A binder for this DUF1697 domain-containing protein from Pseudomonadota faces a mixed surface, where hydrophobic side chains lie among polar groups and exposed backbone. It has to cover the greasy patches while replacing the hydrogen bonds that polar groups give up when water is displaced.

Target sequence: MATWIVLFRGVGGATLLPVKPLAAALTEAGFDSVRTYINTGNVVLKSSGTSEKIIKRIAPIVLEQFDFAKEILIASAAEWNRLVAENPFPDAVTTPTKLHAYLMKQRPDDKAIEALRAKADGPDEFEIRGRVLYYHTPQGISNARLFPKIERTLGVAATARNWNSVLKLQALAAAS

Starting minibinder, 77 residues: MKYYVYYPAEYNFVLIYDENGKSLQEIEVFTEQALNSKEDIVEAIKDKDPKMAEKLKVSDDFELLDFEEYVEKIIDR

A model of the two together, with the target as the first chain:
């Protein structure tokens, strides 16, 4: 039985995923040690089975109970530990709101990555390790012109968390 | 003064721009509540940036953007 970090893409505005009812629904469905972190669609839980089977169990629950039909991204605690360890921007961790990790559904093809690099300008930088994109924005996300273009240019479903959230999710997964 | 506000909730930020699309502030928020109104935004940021919270609170011209509006009015303007 492994610990999993489950990220719901695009929570906010018209898309609501209330954290207490979500945790209750997943617990009732038989997932163990369900914890949530703030309202941005972050769940840590224990389950046997593959990531694919876990998503297959979660998706109909959140669709039926919360009308949530957007992408669900998932990583094991071991994958999340590697994500933290493989951060190519170690100096950026002291400004953690300026460093984001995108968990992608799969690694984009090389042509899509090249298209994204062609759009990158200024001081912002990104690097890809496996199916994780690290995005460092020294002038903040509000000044990052690439920010809204990442997913559509890469052509893969992805969701991002700033480094504070990345580390908090790592800690929650370790505490289970 | 016109304020454009974008709240990409999964990113834990409130992003605030002037009428010309210039970044005024970005504020990390940690909330379990949905933010769907000016009042929600003001409450969410007031401890981190009370000066900006007051400016938004008294503003007559405030627009909370969805993703497509954010791209249209801020990124691709």
């Amino acid at each position: 039985m492994a610990t999993w970090i489950v990220l719901f893409r695009g929570v906010g505005g018209a898309t609501l995923l209330p954290v207490k009812p979500l945790a209750a629904a997943l617990t009732e469905a038989g997932f163990d040690s369900v914890r949530t972190y703030i309202n941005t669609g972050n769940v840590v839980l224990k389950s046997s089975g593959t990531s694919e089977k876990i998503i297959k169990r979660i998706a109909p629950i959140v669709l039926e109970q919360f009308d949530f039909a957007k992408e669900i991204l998932i990583a094991s605690a071991a994958e999340w530990n590697r994500l933290v360890a493989e951060n190519p921007f170690p100096d950026a961790v002291t400004t953690p709101t300026k460093l984001h990790a995108y968990l992608m559904k799969q690694r984009p093809d090389d042509k899509a990555i090249e298209a994204l690099r062609a759009k990158a300008d200024g001081p912002d930088e990104f690097e890809i390790r496996g199916r994780v994109l690290y995005y460092h924005t020294p002038q903040g996300i509000s000044n990052a012109r690439l920010f809204p273009k990442i997913e559509r240019t890469l052509g893969v479903a992805a969701t991002a968390r700033n480094w504070n959230s990345v580390l908090k999710l790592q800690a929650l997964a370790a505490a289970s | 003064m016109k304020y454009y506000v974008y709240y990409p909730a999964e990113y834990n930020f409130v992003l605030i721009y002037d009428e010309n699309g210039k970044s005024l502030q970005e504020i990390e928020v940690f909330t379990e509540q949905a933010l769907n109104s000016k009042e929600d935004i003001v409450e969410a940021i007031k401890d981190k940036d009370p000066k900006m919270a007051e400016k938004l609170k008294v503003s007559d011209d405030f627009e909370l953007l969805d993703f497509e509006e954010y791209v249209e009015k801020i990124i691709d303007r």

All structures here are modeled, so every effect on binding is a prediction rather than a measurement. Each candidate is compared with the reference, the best design so far, beginning with the starting sequence.

## Candidate 1

Could E28T weaken the interaction with the target?

Prediction: Yes, it likely does. Glu28, on the binder's third strand, rests against target Thr97 and hydrogen-bonds to Asn162 and Asn164. Threonine keeps the Thr97 contact but loses those bonds, probably because it is too short to reach.

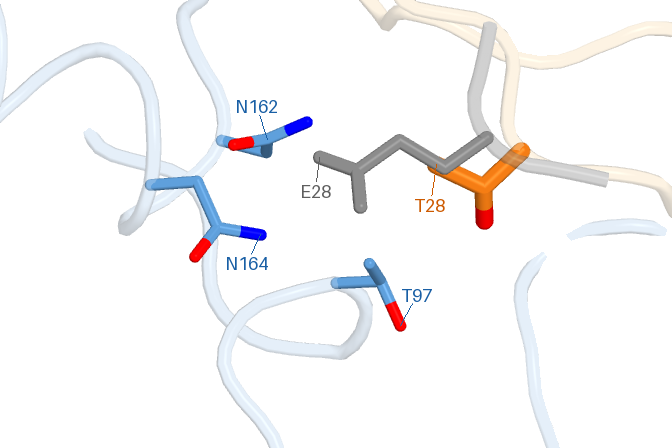
E28T near target Thr97, Asn162 and Asn164, with the old side chain gray, the new one orange and target residues blue. Dashes in these pictures mark polar contacts in a single prediction; the discussion ignores those that don't recur across predictions.

## Candidate 2

Does E26F tend to improve or spoil binding?

Prediction: It is expected to spoil it badly. Binder Glu26, also on the third strand, hydrogen-bonds to the target backbone at Ile141 and Ser142, and to the Ser142 hydroxyl. A phenyl ring cannot make these bonds, which may explain why no reliable binding arrangement emerges.

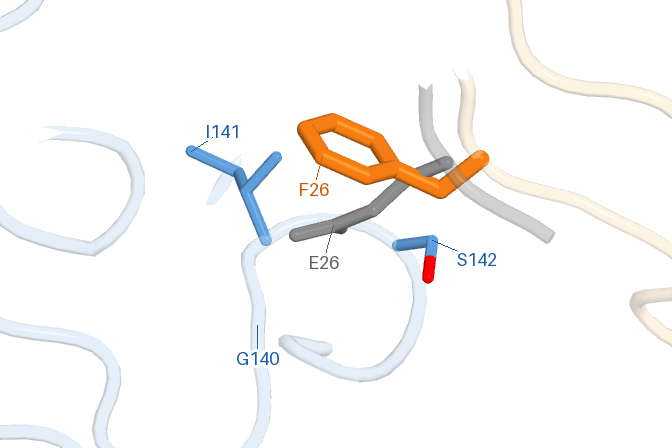
E26F beside target Gly140, Ile141 and Ser142.

## Candidate 3

What would you expect if Y11L were applied to the binder?

Prediction: Expect roughly unchanged binding. Tyr11, in a binder loop, lies against target Tyr102, Phe147 and Ala160. Leucine keeps the Phe147 and Ala160 contacts, suggesting that an aliphatic group can stand in for the ring. The reference retains tyrosine.

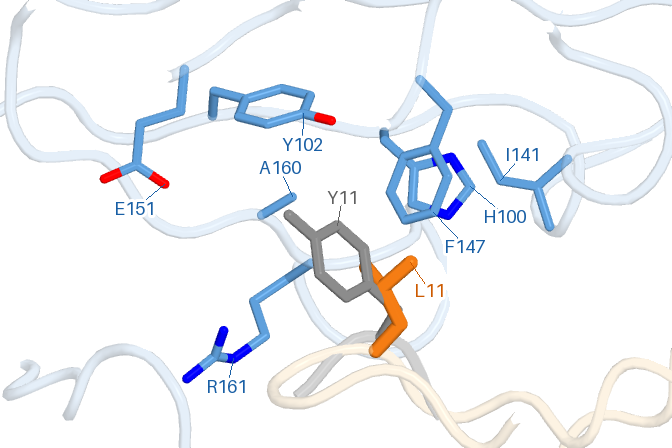
Y11L among target Tyr102, Phe147 and Ala160.

## Candidate 4

True or false: F30W would outperform the reference.

Prediction: False, it is predicted to underperform. Binder loop residue Phe30 leans on target Tyr37 and Ile38. Tryptophan also reaches target Asn164, but binder Asn12 loses its hydrogen bond to target Thr40. The larger ring may be awkward to accommodate.

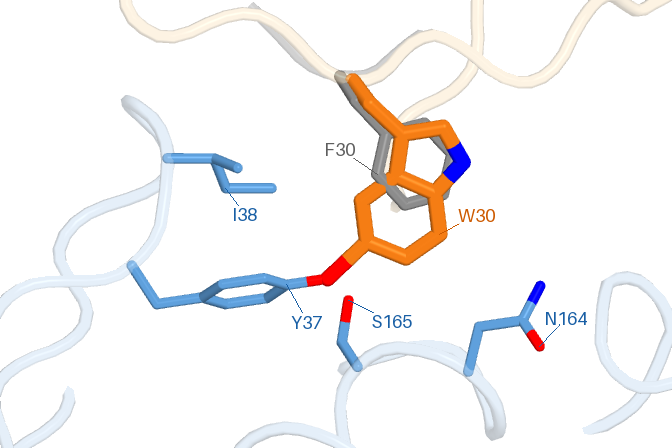
F30W near target Tyr37, Ile38 and Asn164.

## Candidate 5

Does the binder hold the target better with E26I?

Prediction: No, modeled binding is far worse, and the binder cannot be placed with confidence. Isoleucine, like phenylalanine, cannot supply Glu26's hydrogen bonds to target Ile141 and Ser142, so ring bulk alone seems unlikely to be the problem.

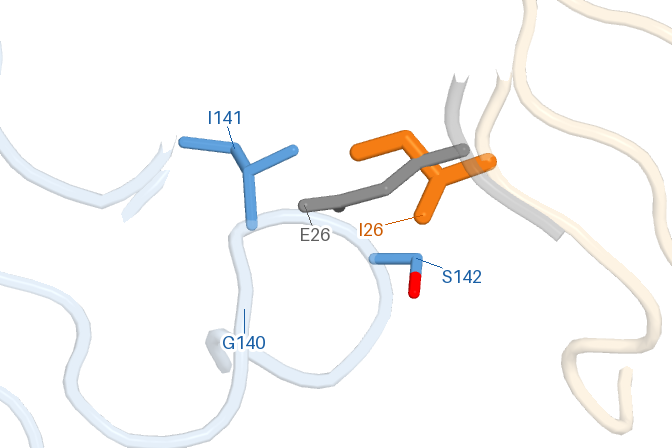
E26I beside target Gly140, Ile141 and Ser142.

## Candidate 6

Could Y70Q/D76E weaken the interaction?

Prediction: Yes, weaker binding is expected. Tyr70, on the binder's third helix, covers target Phe147, whereas glutamine only grazes target Ser142. Binder loop position 76 hardly meets target Lys149 with either acid. Lost aromatic packing is the likelier cause, though the substitutions are not tested separately.

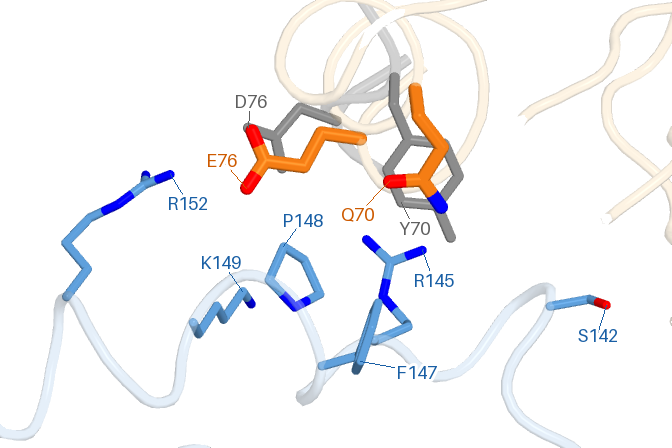
Y70Q/D76E near target Ser142, Phe147 and Lys149.

## Candidate 7

Would you say E32D improves or spoils binding?

Prediction: It seems to do neither in the model. Binder loop residue Glu32 contacts target Val19 and Ile38, while the shorter aspartate just brushes Asn39. That packing may matter little, or be offset by new contacts from binder Ala9 and Glu10. The reference stands.

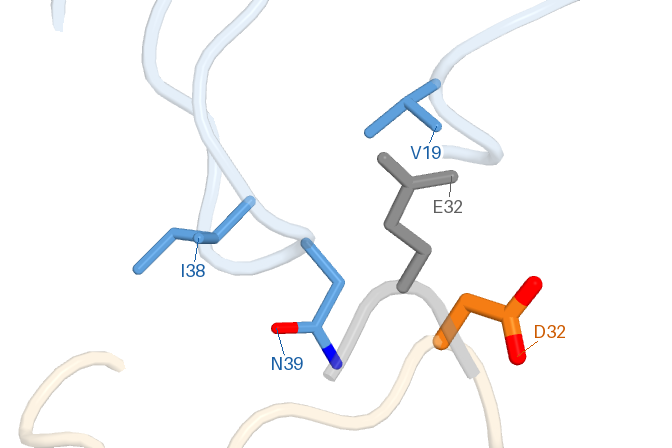
E32D near target Val19, Ile38 and Asn39.

## Candidate 8

What would you expect from E10T?

Prediction: Expect weaker binding. Binder loop residue Glu10 hydrogen-bonds to target Thr159 and the Gly10 backbone, and through its own backbone to target Arg161. Threonine trades these for contact with target Ala160. Glutamate's bonds apparently outweigh any repulsion from nearby target Glu151.

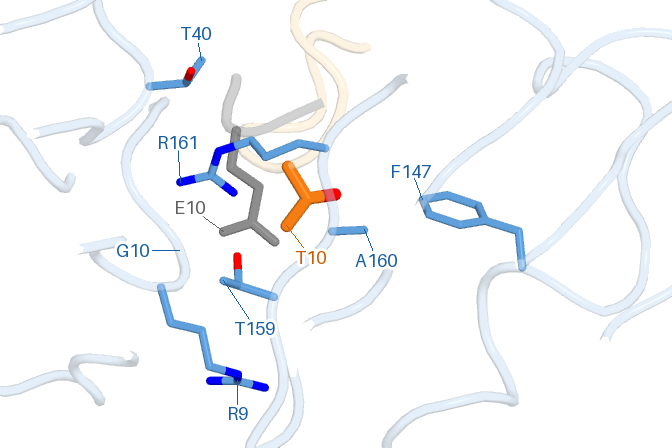
E10T among target Gly10, Thr159, Ala160 and Arg161.

## Candidate 9

True or false: E10I/E26R would outperform the reference.

Prediction: False, it is predicted to fall far behind, with no dependable model of the complex. Isoleucine removes Glu10's hydrogen-bonding carboxylate, and arginine reverses the charge facing target Ile141 and Ser142. Either could hurt, and their effects cannot be separated.

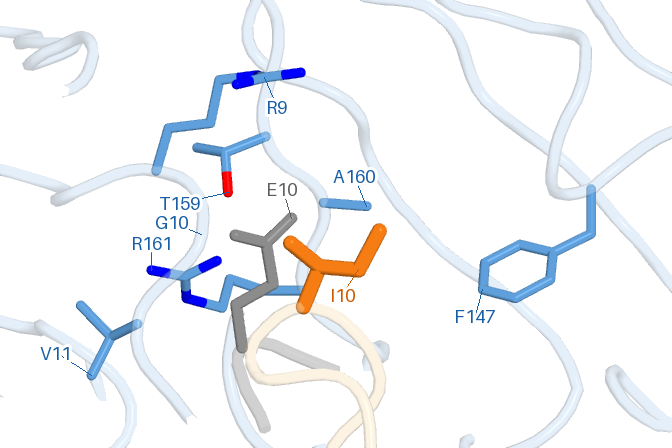
E10I, with the variant laid onto the earlier design's pose, near target Gly10, Thr159 and Arg161.

## Candidate 10

Is binding better with S23D?

Prediction: No, it is computed to be far worse. Binder loop residue Ser23 hydrogen-bonds to target Ser142, but aspartate only skims Ser142 and Asn143. Losing the hydroxyl may be compounded by bringing another negative charge toward the segment that binder Glu26 engages.

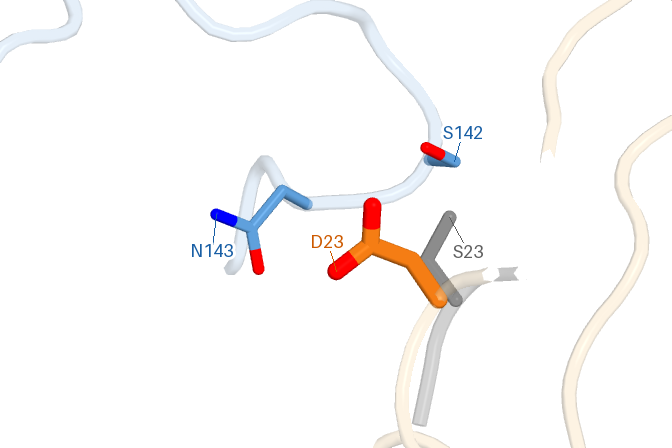
S23D beside target Ser142 and Asn143.

## Candidate 11

Could E26Y/Y70P weaken the interaction?

Prediction: Yes, a severe loss is predicted, and the binder's placement becomes uncertain. Tyrosine removes the carboxylate facing target Ser142, while proline removes the ring covering target Phe147 and may distort the binder's third helix. Neither can be blamed alone.

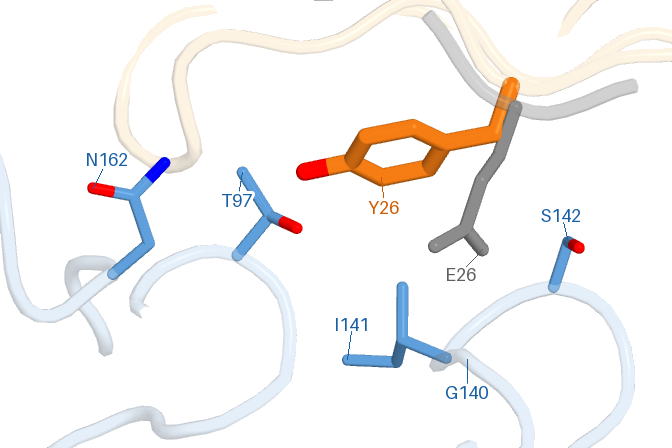
E26Y near target Gly140, Ile141 and Ser142.

## Candidate 12

Does I75F tend to help or harm binding?

Prediction: It is expected to harm it. Ile75, on the binder's third helix, touches target Pro148. Phenylalanine keeps that contact and adds target Arg145, so the contacts do not explain the decline.

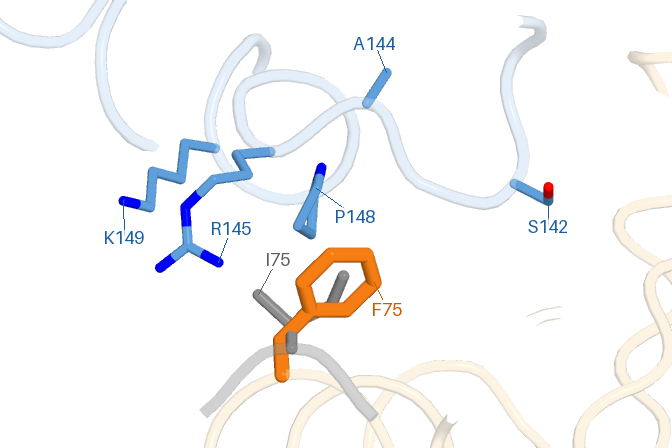
I75F near target Arg145 and Pro148.

## Candidate 13

What would you expect if the binder carried E26D/Q33K?

Prediction: Expect weaker binding. Asp26 keeps the charge and the hydrogen bonds to target Ile141 and Ser142 but loses contact with Gly140. Binder loop position 33 keeps its backbone bond to target Asn39, while binder Tyr7 loses its bond there. The shorter acid may shift the binder, although lysine could also contribute.

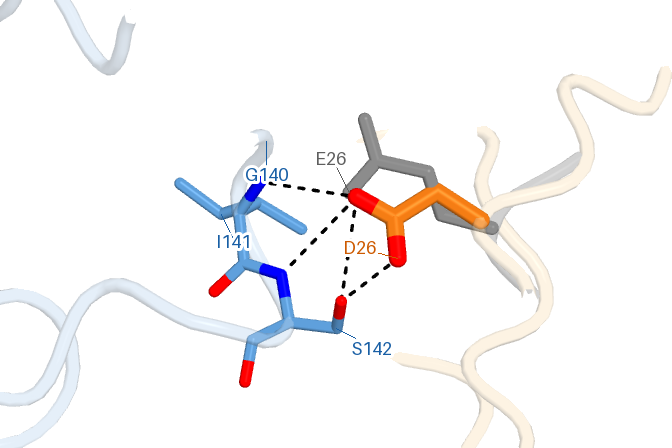
E26D beside target Gly140, Ile141 and Ser142.

## Candidate 14

True or false: E26Q would outperform the reference.

Prediction: False, it is predicted to do far worse. Glutamine nearly matches glutamate in shape and still hydrogen-bonds to target Ile141 and Ser142, but it is neutral. Those residues begin a short helix, where free backbone NH groups typically favor an anion, so the charge itself probably matters.

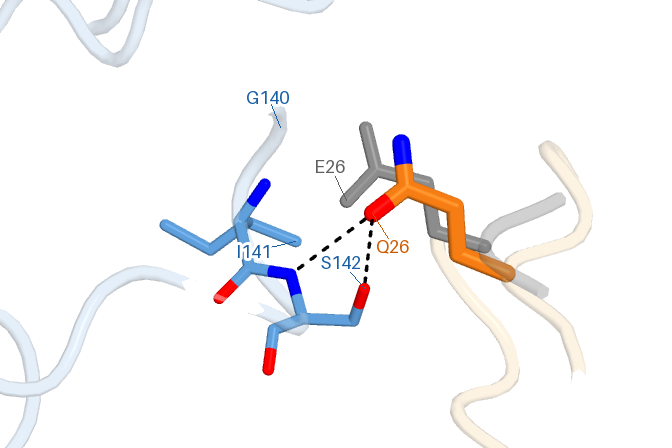
E26Q beside target Gly140, Ile141 and Ser142.

## Candidate 15

Does the binder engage the target better with F30I?

Prediction: Yes, modeled binding improves, and this becomes the reference. Isoleucine makes only glancing contact with target Tyr37 and Ile38, where phenylalanine sits firmly. Binder Ala9 and Glu10 settle against target Gly10, although binder Asn12 loses hydrogen bonds. Given the tryptophan result, less bulk here may let the binder seat better elsewhere.

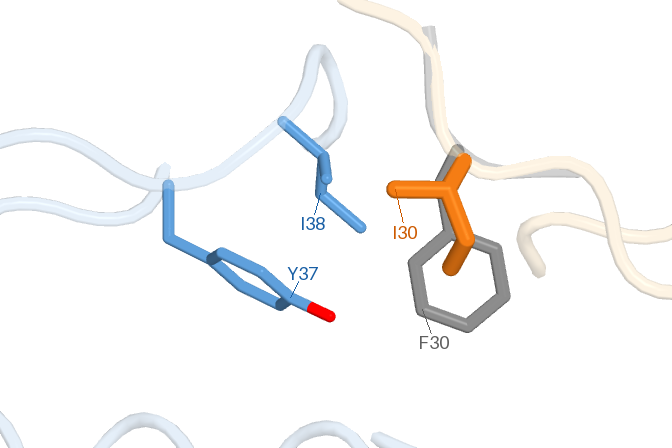
F30I beside target Tyr37 and Ile38.

## Candidate 16

Could adding Y11I weaken the interaction?

Prediction: Unlikely; it is expected to strengthen it, and joins F30I in the reference. With Ile30 present, binder Tyr11 contacts target His100, Ile141, Phe147 and Ala160 and hydrogen-bonds to Tyr102. Isoleucine gives up that bond, extends the packing to target Arg161 and gains a backbone hydrogen bond to target Asn162.

Branching near the backbone may suit this pocket. However, leucine's tie comes from a design with Phe30, so the comparison is imperfect.

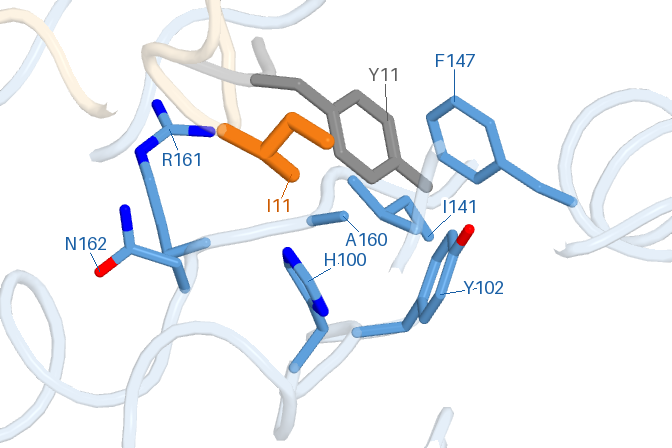
Y11I among target His100, Ile141, Phe147, Ala160 and Asn162.

## Candidate 17

Does F13L/L15F tend to improve or spoil binding?

Prediction: It is predicted to improve it, and both substitutions enter the reference. On the binder's second strand, Leu13 keeps phenylalanine's contact with target Thr97 but releases Ile141 and Asn162. Binder Phe15 keeps leucine's contacts with target Ile141 and Ser142 and also reaches Phe147, which binder Tyr70 now meets again. Moving the ring plausibly covers this hydrophobic patch better, but the credit belongs to the pair.

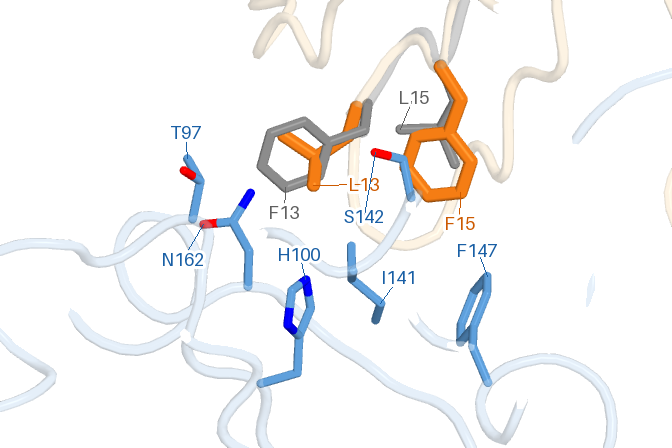
F13L/L15F near target Thr97, Ile141, Ser142 and Phe147.

## Candidate 18

What would you expect from adding L35Y?

Prediction: Expect weaker binding, so the reference stands. Binder loop residue Leu35 lightly touches target Asn39. Tyrosine finds no lasting partner, and binder Tyr7 loses its hydrogen bond to Asn39, perhaps because the larger ring disturbs its surroundings.

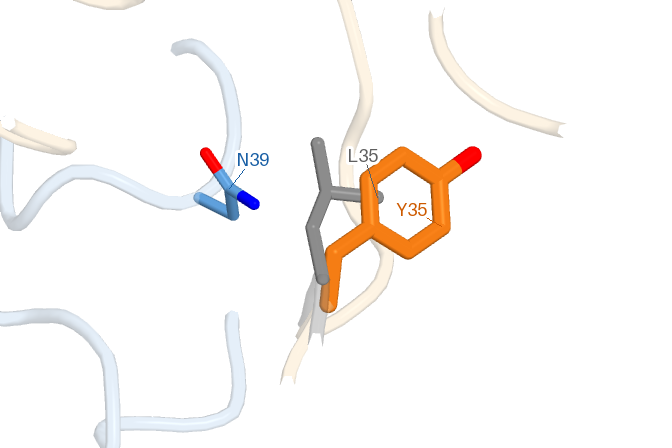
L35Y near target Asn39.

## What this target wants

The best design combines Y11I/F13L/L15F/F30I and is predicted to bind far better than the start, with a confidently modeled interface.

Final sequence: MKYYVYYPAEINLVFIYDENGKSLQEIEVITEQALNSKEDIVEAIKDKDPKMAEKLKVSDDFELLDFEEYVEKIIDR

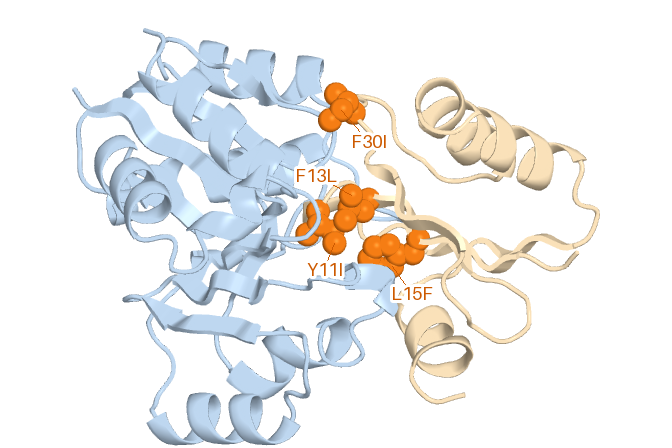
The final complex, with the target pale blue, the binder pale orange and the substituted side chains as orange spheres.

The predictions favor precise polar contacts around a well-fitted hydrophobic center. Binder position 26 needs glutamate at target Ile141 and Ser142, supported by the hydroxyl of binder Ser23. Binder Glu10 and Glu28 supply long, hydrogen-bonding side chains, the first toward target Gly10 and Thr159, the second toward target Asn162 and Asn164.

Around target Ile141 and Phe147, the models prefer binder Ile11 and the Leu13 and Phe15 pairing, probably helped by an aromatic residue at 70. Isoleucine is also preferred at binder positions 30 and 75.

The predictions argue against removing the charge at binder position 26, putting aspartate at 23, shortening 10 or 28 to threonine, or placing aromatic bulk at 30, 35 or 75. A side chain that touches more of this target does not necessarily improve predicted binding.